The starting design is an antibody Fv modelled against a bacterial DUF4188 domain-containing protein, where it sits across a helical stretch and the lysine-rich loop that follows. All structures and binding effects described here come from computational prediction, and none from a laboratory measurement.

Target: MVKNICYNQNMFIHVVLFEVKPGEVAKYRKDSLMWARHTKKAGGFAAYHTMKRYGFKDQYASVYQWAKKSDHDRFMRKYHDWLVAKSKAKVKVLGYYNLKAIDGLENNC

Starting design: VH: QVQLVQSGAEVKKPGASVKVSCKAFGYFSKFSQTHWVRQAPGQGLEWVGWIASDDPETNYAQKFQGRVTMTRDTSISTAYMELSRLRSDDTAVYYCARLIRIMTLSIIWGQGTMVTVSS VL: DIQMTQSPSSVSASVGDRVTIACRASESIDDDLNWYQQRPGKAPQLLIYAADTLQSGVPSRFSGSGSGTDFTLTINSLQPEDFATYYCQQYLTYSWTFGGGTKLEIK

Predicted starting complex, target first:
């Protein structure tokens, strides 16, 4: 018997980890909101969060959730260079993490 | 650390074609575009167009539509610009450029390729 | 389609002077404007993006201002290395448009 799957099997999470000095945090949050507003209008957008990393000084993550990787990639082909050029905060990228769900349990099932 | 290196100078006759290469070294986002910009001797900067990195989508300035073709070979991280039916006013330095973000926005430029069109 | 008008086309100044260069867009481009410096025989180098944001490593004597259609690059206390040509450039659309340039020469 095939088990009923109660999560999005194609879910794609894009994470950018940043070091953001205290004087740049306000600009970083403003830039992040600008990116999020554009992603919210794009097909396949699911969620966005600006996150502060526990246990690390001056580290933040911008976390994007998409219905599937192709939705993320299509958005990035259209907006990447433009949004990078509009982003004003002085930040250091510590890493990029591109993740697909392989298992899941979601409350709204 | 990141760098764009272009092919060498070219001398062409009117009516010929030229193909300029731009090789990327170091990390660039697969979503960044390669822009091409030219500068005639003693003149300002003129945008020619761009090609996307992860597929062959292009956008050309109207002035060059029908004469320019941009391509890329992702296996060697190289973009190309080909300009056909050359005329003397195509004599210029041709630059490639890509956006990157390390600390703030940076635009990485190639060193330029001189293309001379003369009889 | 968006035209960028840059003035003056040239300016003579001395080390220590304050110089202002203007750029006007034919329609509103919000703050989607870059400023470049170009030395003879070299590729352009980004100075300022998003109208007012200094690229990393650019000296604080450079500043940009404006939004909409009218933009200004200001260089306070000119240094010998600042004698170059300056360009503005819009990026609101998928295409780029450059201003005609301002050549800054030593008096």
């Amino acid at each position: 018997m095939v088990k009923n799957i109660c999560y999005n099997q194609n879910m794609f999470i894009h994470v950018v980890l940043f070091e953001v000095k205290p004087g740049e945090v306000a600009k970083y949050r403003k830039d992040s909101l600008m990116w999020a507003r554009h992603t919210k209008k794009a097909g396949g957008f699911a969620a966005y969060h600006t996150m502060k990393r526990y246990g690390f000084k001056d580290q933040y993550a911008s976390v994007y959730q998409w219905a599937k990787k192709s939705d993320h990639d299509r958005f990035m082909r259209k907006y990447h260079d433009w949004l990078v050029a509009k982003s004003k905060a002085k930040v250091k990228v510590l890493g990029y993490y591109n993740l697909k769900a392989i298992d899941g349990l979601e409350n709204n099932c | 650390q990141v760098q764009l290196v272009q092919s060498g100078a070219e001398v062409k006759k009117p009516g010929a074609s030229v193909k300029v290469s731009c090789k990327a070294f170091g990390y660039f986002s697969k979503f960044s575009q390669t822009h091409w910009v030219r500068q005639a001797p003693g003149q300002g900067l003129e945008w020619v167009g761009w090609i996307a990195s992860d597929d062959p989508e292009t956008n050309y300035a109207q002035k060059f539509q029908g004469r320019v073709t941009m391509t890329r070979d992702t296996s060697i991280s190289t973009a190309y610009m080909e300009l056909s039916r050359l005329r003397s006013d195509d004599t210029a330095v041709y630059y490639c450029a890509r956006l990157i973000r390390i600390m703030t926005l940076s635009i990485i430029w190639g060193q330029g390729t001189m293309v001379t069109v003369s009889s | 389609d968006i035209q960028m008008t840059q003035s003056p086309s040239s300016v003579s100044a001395s080390v220590g002077d304050r110089v202002t260069i203007a750029c006007r867009a034919s329609e509103s481009i919000d703050d989607d404007l870059n400023w470049y410096q170009q030395r003879p025989g070299k590729a352009p180098q980004l100075l300022i993006y998003a109208a007012d944001t200094l690229q990393s490593g650019v000296p604080s004597r450079f500043s940009g201002s404006g939004s909409g259609t009218d933009f200004t690059l200001t260089i306070n206390s000119l240094q010998p290395e600042d004698f170059a040509t300056y360009y503005c450039q819009q990026y609101l659309t998928y295409s780029w448009t450059f201003g005609g340039g301002t050549k800054l020469e030593i008096k």

Numbering is sequential along each chain. Binder residues are marked VH or VL, and all others belong to the target.

On the helical stretch, VH Phe31 lies against Asp73, Met76, Arg77 and His80, while VH Asp54 and VH Asp55 form salt bridges with Arg77. The backbone of VH Gln33 hydrogen-bonds to Asp81. CDR-H3 reaches toward the loop, with VH Arg101 against Val84 and Ser87 and VH Met103 pairing its backbone with that of Val91. VL Tyr91 rests on Trp82 and Ala85, and aspartates in CDR-L1 and CDR-L2 meet Lys86 and Lys88. Each mutant is built on and compared with the current lead, initially this design.

VH Ser29Asp is predicted to be neutral. The serine, in CDR-H1, only grazes His80, whereas the aspartate packs against it. Elsewhere, VH Arg101 gains hydrogen bonds to the backbone of Val84 and Ser87, and VL Tyr49 loses its bond to Ser87. These shifts bring no net advantage, and the starting design remains the current lead.

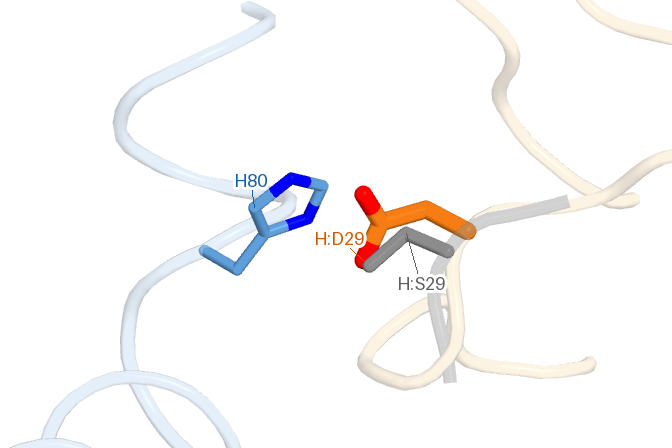
VH Ser29Asp beside target His80, with the old side chain in gray, the new one in orange and the target in blue. Each close-up shows one of several predicted models, with close polar atoms joined by dashes; the discussion ignores those that don't recur across predictions.

With VH Ser29Tyr, predicted binding is stronger. The tyrosine packs against Met76 and His80 in the helical stretch and Tyr96 on a strand. A large aromatic ring probably covers a surface that serine and aspartate are too short to span. This appears to outweigh the loss of some VL polar contacts, including the salt bridge from VL Asp31 to Lys86. The mutant becomes the current lead.

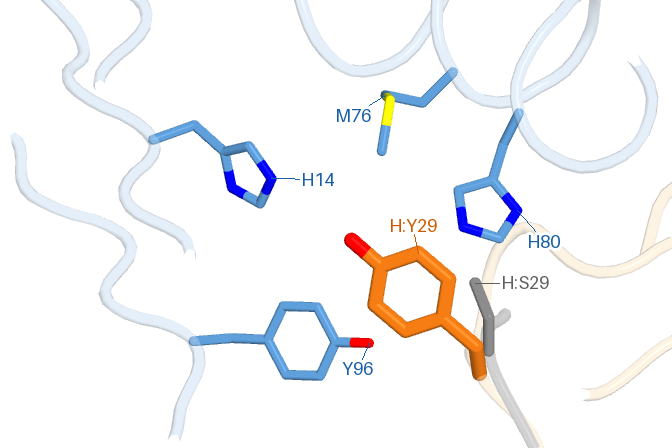
VH Ser29Tyr with target His14, Met76, His80 and Tyr96.

VH Phe31Trp weakens predicted binding. In the current lead, this CDR-H1 phenylalanine touches His72, Asp73, Met76 and Arg77. Tryptophan reaches His80 but gives up Asp73, which suggests that the bulkier double ring sits less well on the helix. New hydrogen bonds from VH Arg101 to the target backbone do not compensate, and phenylalanine is kept.

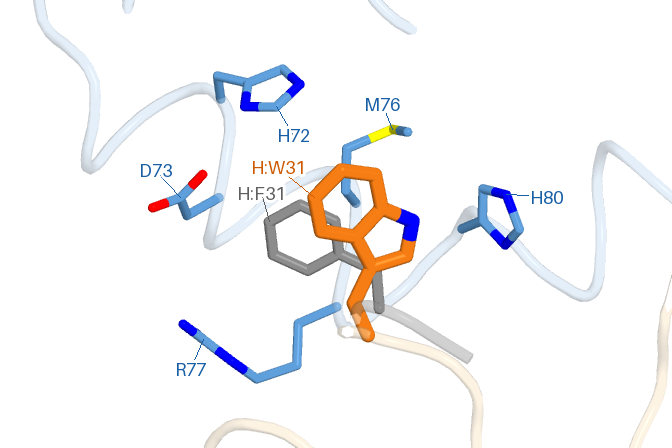
VH Phe31Trp with target His72, Asp73, Met76, Arg77 and His80.

VH Gln33Tyr is predicted to be strongly deleterious. The glutamine, also in CDR-H1, hydrogen-bonds to the backbone of Arg77, packs against Asp81 and bonds to that residue through its own backbone. The mutant cannot be placed reliably on the target, so its contacts cannot be interpreted. A rigid ring may be a poor substitute for a slender, flexible amide so close to the helix. The replacement is dropped.

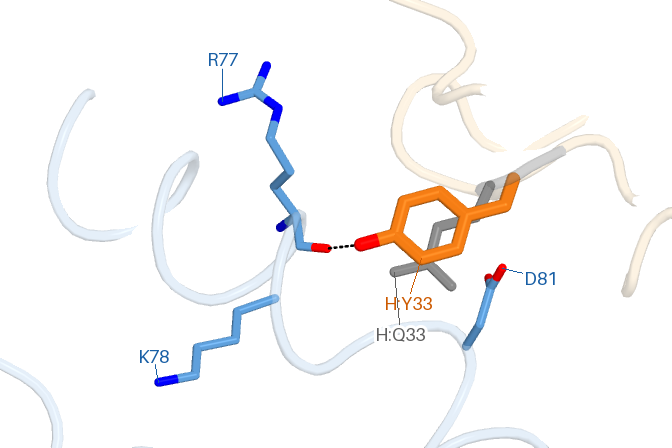
VH Gln33Tyr with target Arg77, Lys78 and Asp81.

In CDR-L3, VL Tyr94His is predicted to be beneficial. Histidine preserves the tyrosine's packing against Lys78 and Tyr79 and adds Trp82, with no contacts changing elsewhere. The smaller ring plausibly settles closer to the target tryptophan. This replacement is carried forward.

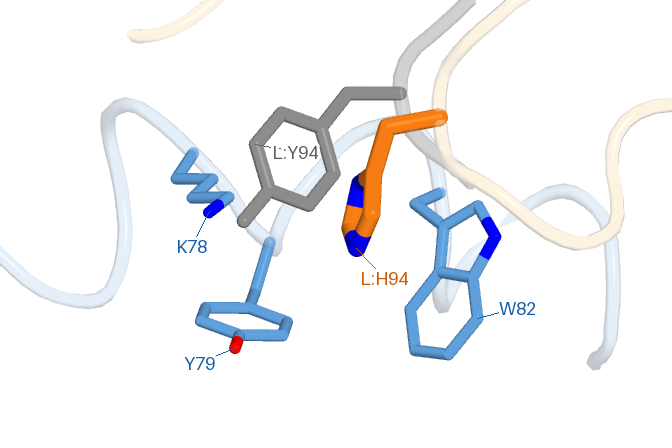
VL Tyr94His with target Lys78, Tyr79 and Trp82.

VH Asp55Gly + VH Ile102Thr gives stronger predicted binding. In CDR-H2, glycine largely gives up the aspartate's packing against Arg77. In CDR-H3, threonine brushes Val91, where isoleucine has no lasting contact. Around them, the salt bridge to Arg77 passes from VH Asp54 to VH Glu57, VH Phe31 gains His80, and VH Gln33 adds a hydrogen bond to the backbone of Lys78. Glycine's flexibility may let CDR-H2 rearrange around the arginine, but neither replacement is tested alone. Both enter the current lead.

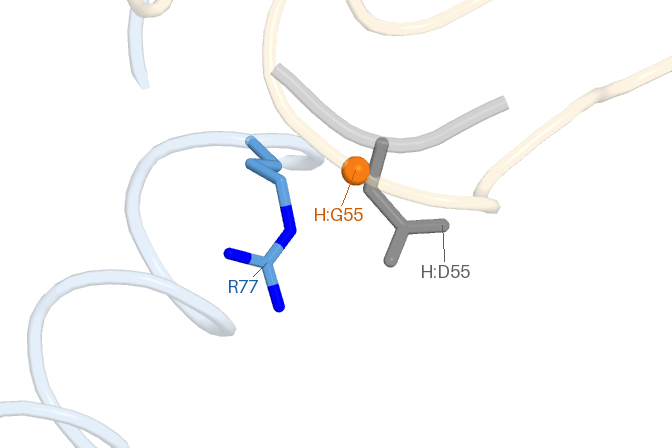
VH Asp55Gly with target Arg77.

For VH Phe31Met + VH Arg101Gly, predicted binding is much weaker. Methionine keeps Asp73, Met76 and Arg77 but loses His72 and His80. Glycine removes the side chain that lies against Phe18 and Val84, leaving only a glancing contact with the valine. VH Tyr29 also comes away from Met76 and Tyr96, and VH Met103 loses its backbone pairing with Val91. Both CDR-H1 and CDR-H3 seem to be unsettled, although the share due to each replacement is unknown. Neither is kept.

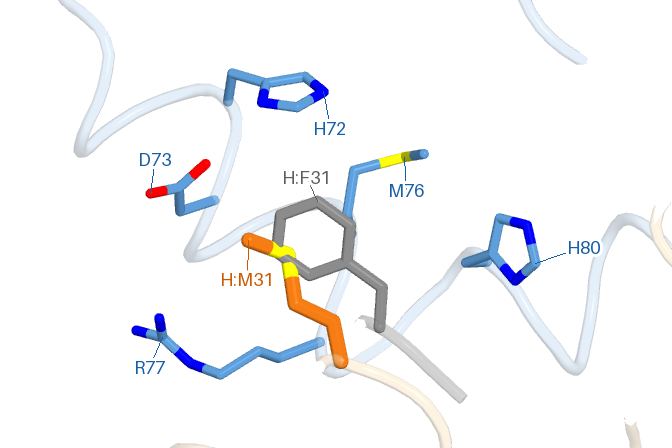
VH Phe31Met with target His72, Asp73, Met76, Arg77 and His80.

VL Ser95Pro leaves predicted binding about the same. Neither residue at this CDR-L3 position makes a persistent contact with the target. Lys78 exchanges packing with VL His94 for packing with VH Glu57, while VL Leu92 loses its backbone hydrogen bond to Trp82 and VH Tyr29 loses Met76. The loop appears to tolerate proline without profiting from it, and serine stays.

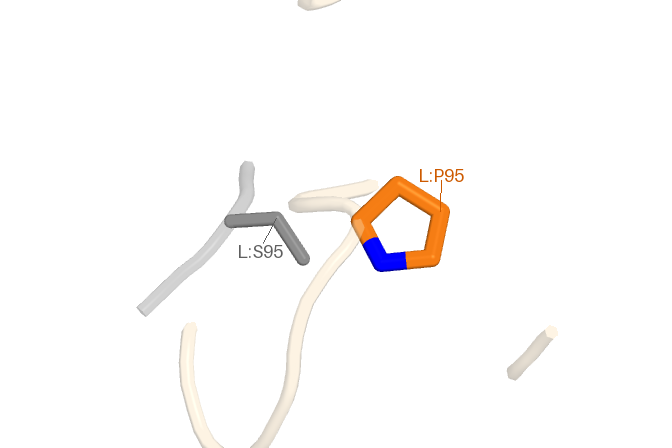
VL Ser95Pro, with no target residue near enough to be drawn.

VL Asp32Gln is predicted to be deleterious. The CDR-L1 aspartate packs against Lys86 and forms a salt bridge with it, whereas glutamine retains only the packing. VH Leu105 also loses Val84, although VH Arg101 gains hydrogen bonds to the target backbone. The longer, flexible amide may offer too little in exchange for the charge pair it removes. The current lead is unchanged.

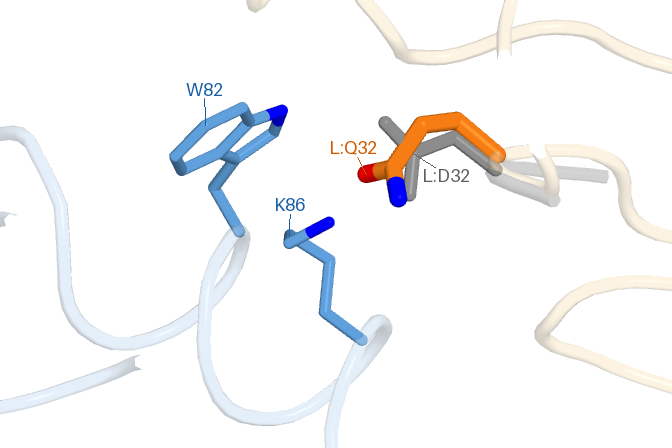
VL Asp32Gln with target Trp82 and Lys86.

With VL Tyr91Lys, predicted binding is weaker. The direct contacts of this CDR-L3 residue do not explain the result, since lysine keeps the hydrogen bonds to Trp82 and Ala85 and the packing against Ala85. Nearby, VH Leu105 loses Val84 and VL Leu92 loses its bond to Trp82. The ring may help to support its neighbours, and a positive charge is probably unwelcome near Lys86. Tyrosine is retained.

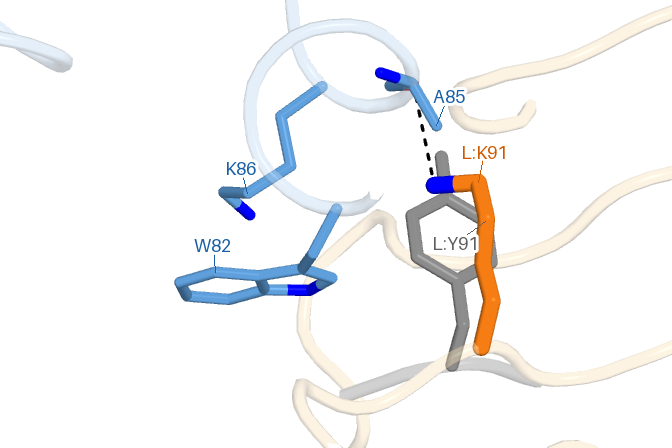
VL Tyr91Lys with target Trp82, Ala85 and Lys86.

VL Gln55Ala + VL Leu92Lys is predicted to be beneficial. The CDR-L2 position has no stable target contact before or after. In CDR-L3, lysine only skims Trp82, to which leucine makes a backbone hydrogen bond. Elsewhere, VH Glu57 takes over the packing against Lys78 from VL His94, VH Arg101 bonds to the backbone of Ala89, and VH Leu105 loses Val84. These contacts give no clear explanation, and the effect may be indirect. The pair is carried forward.

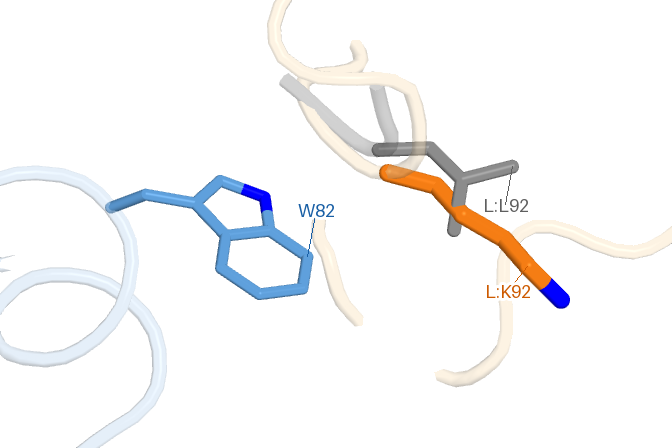
VL Leu92Lys with target Trp82.

In CDR-L2, VL Ala50Asp + VL Thr53Trp makes predicted binding weaker. The alanine packs against Lys88, which the threonine touches only lightly. The new aspartate lies against Lys86 and forms a salt bridge with Lys88, but VL Asp52 loses its own bridge to that lysine, so the charge pair seems merely to move. The tryptophan reaches Lys27 and Lys90, whose mobile side chains may offer it little burial. Either replacement could be responsible, and both are discarded.

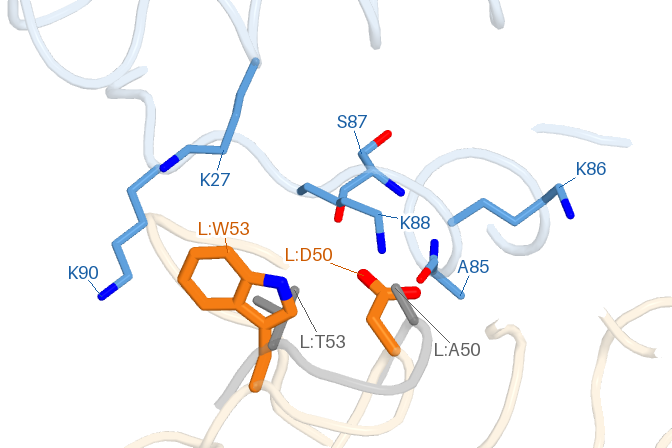
VL Ala50Asp + VL Thr53Trp with target residues including Lys27, Lys86, Lys88 and Lys90.

VL Asp32Pro is predicted to be neutral. Like glutamine, proline packs against Lys86 without a salt bridge. Here, however, CDR-L3 gains hydrogen bonds, from the backbone of VL Thr93 to Trp82 and from VL His94 to the backbone of Lys78. These bonds, or proline's compact and rigid shape, may offset the loss, so the charge does not appear indispensable. Aspartate remains in the current lead.

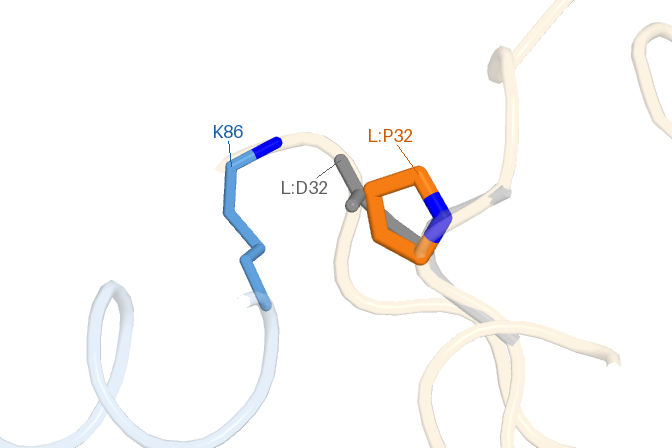
VL Asp32Pro with target Lys86.

For VH Phe31Tyr + VL His94Leu, predicted binding is essentially unchanged. Tyrosine reproduces the phenylalanine's packing and adds a hydrogen bond to Asp73. Leucine keeps Tyr79 and Trp82 and picks up Lys78 as VH Glu57 releases it. Both positions seem to accept side chains of similar size, although opposing effects could be cancelling. The pair is not adopted.

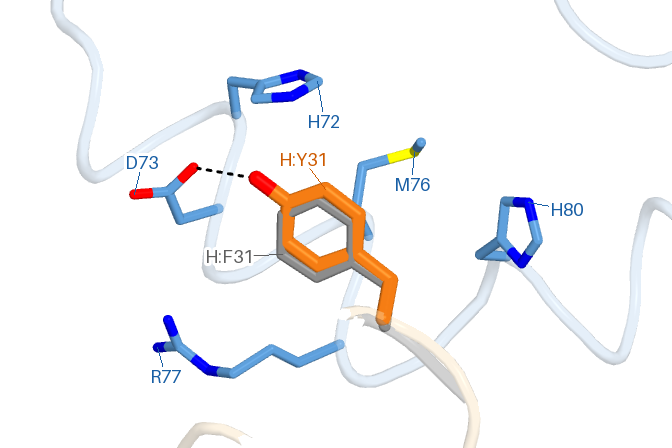
VH Phe31Tyr with target His72, Asp73, Met76, Arg77 and His80.

VH Gln33Tyr, now made in the updated current lead, is predicted to be deleterious. This time the mutant can be placed, and tyrosine makes the same contacts as glutamine with Asp81 and the backbone of Arg77 and Lys78. VH Glu57 loses Lys78 and VH Arg101 gains a bond to Ser87, which does little to explain the outcome. The penalty is smaller than before, but its appearance in both backgrounds suggests that the site suits glutamine better. Glutamine stays.

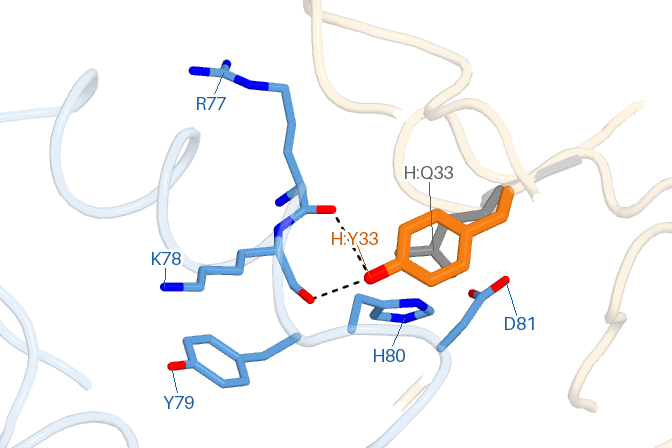
VH Gln33Tyr with target Arg77, Lys78, Tyr79, His80 and Asp81.

The best design overall is VH Ser29Tyr + VH Asp55Gly + VH Ile102Thr + VL Gln55Ala + VL Leu92Lys + VL Tyr94His. Its predicted binding is much stronger than that of the starting design, and its interface is modelled with confidence.

Final design: VH: QVQLVQSGAEVKKPGASVKVSCKAFGYFYKFSQTHWVRQAPGQGLEWVGWIASDGPETNYAQKFQGRVTMTRDTSISTAYMELSRLRSDDTAVYYCARLIRTMTLSIIWGQGTMVTVSS VL: DIQMTQSPSSVSASVGDRVTIACRASESIDDDLNWYQQRPGKAPQLLIYAADTLASGVPSRFSGSGSGTDFTLTINSLQPEDFATYYCQQYKTHSWTFGGGTKLEIK

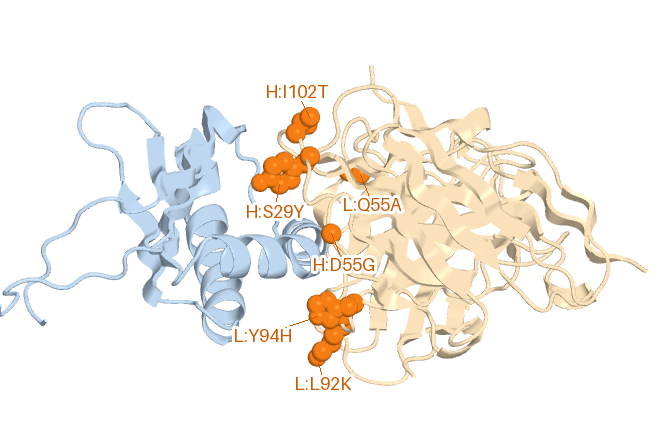
The whole final complex, with the target in pale blue, the binder in pale orange and the side chains that differ from the start as orange spheres.

The predictions favor a binder that covers the target's helical stretch with rings and meets its basic residues with acids. Tyrosine at VH 29 spans Met76, His80 and Tyr96, a single aromatic ring at VH 31 lies along the helix, and glutamine at VH 33 bonds to its backbone. VL 91 favors tyrosine over lysine against Ala85, and VL 94 favors a medium-sized side chain, such as histidine, that reaches Tyr79 and Trp82. CDR-H3 covers Val84, Ala85 and the adjoining loop, partly through VH Arg101. The charge pairs join VH Glu57 to Arg77, VL Asp32 to Lys86, and VL Asp31 and VL Asp52 to Lys88, although proline is tolerated at VL 32.

The same predictions argue against tryptophan at VH 31, tyrosine at VH 33, glutamine at VL 32 and lysine at VL 91. They also disfavor removing the VH Phe31 ring together with the VH Arg101 side chain, and combining aspartate at VL 50 with tryptophan at VL 53.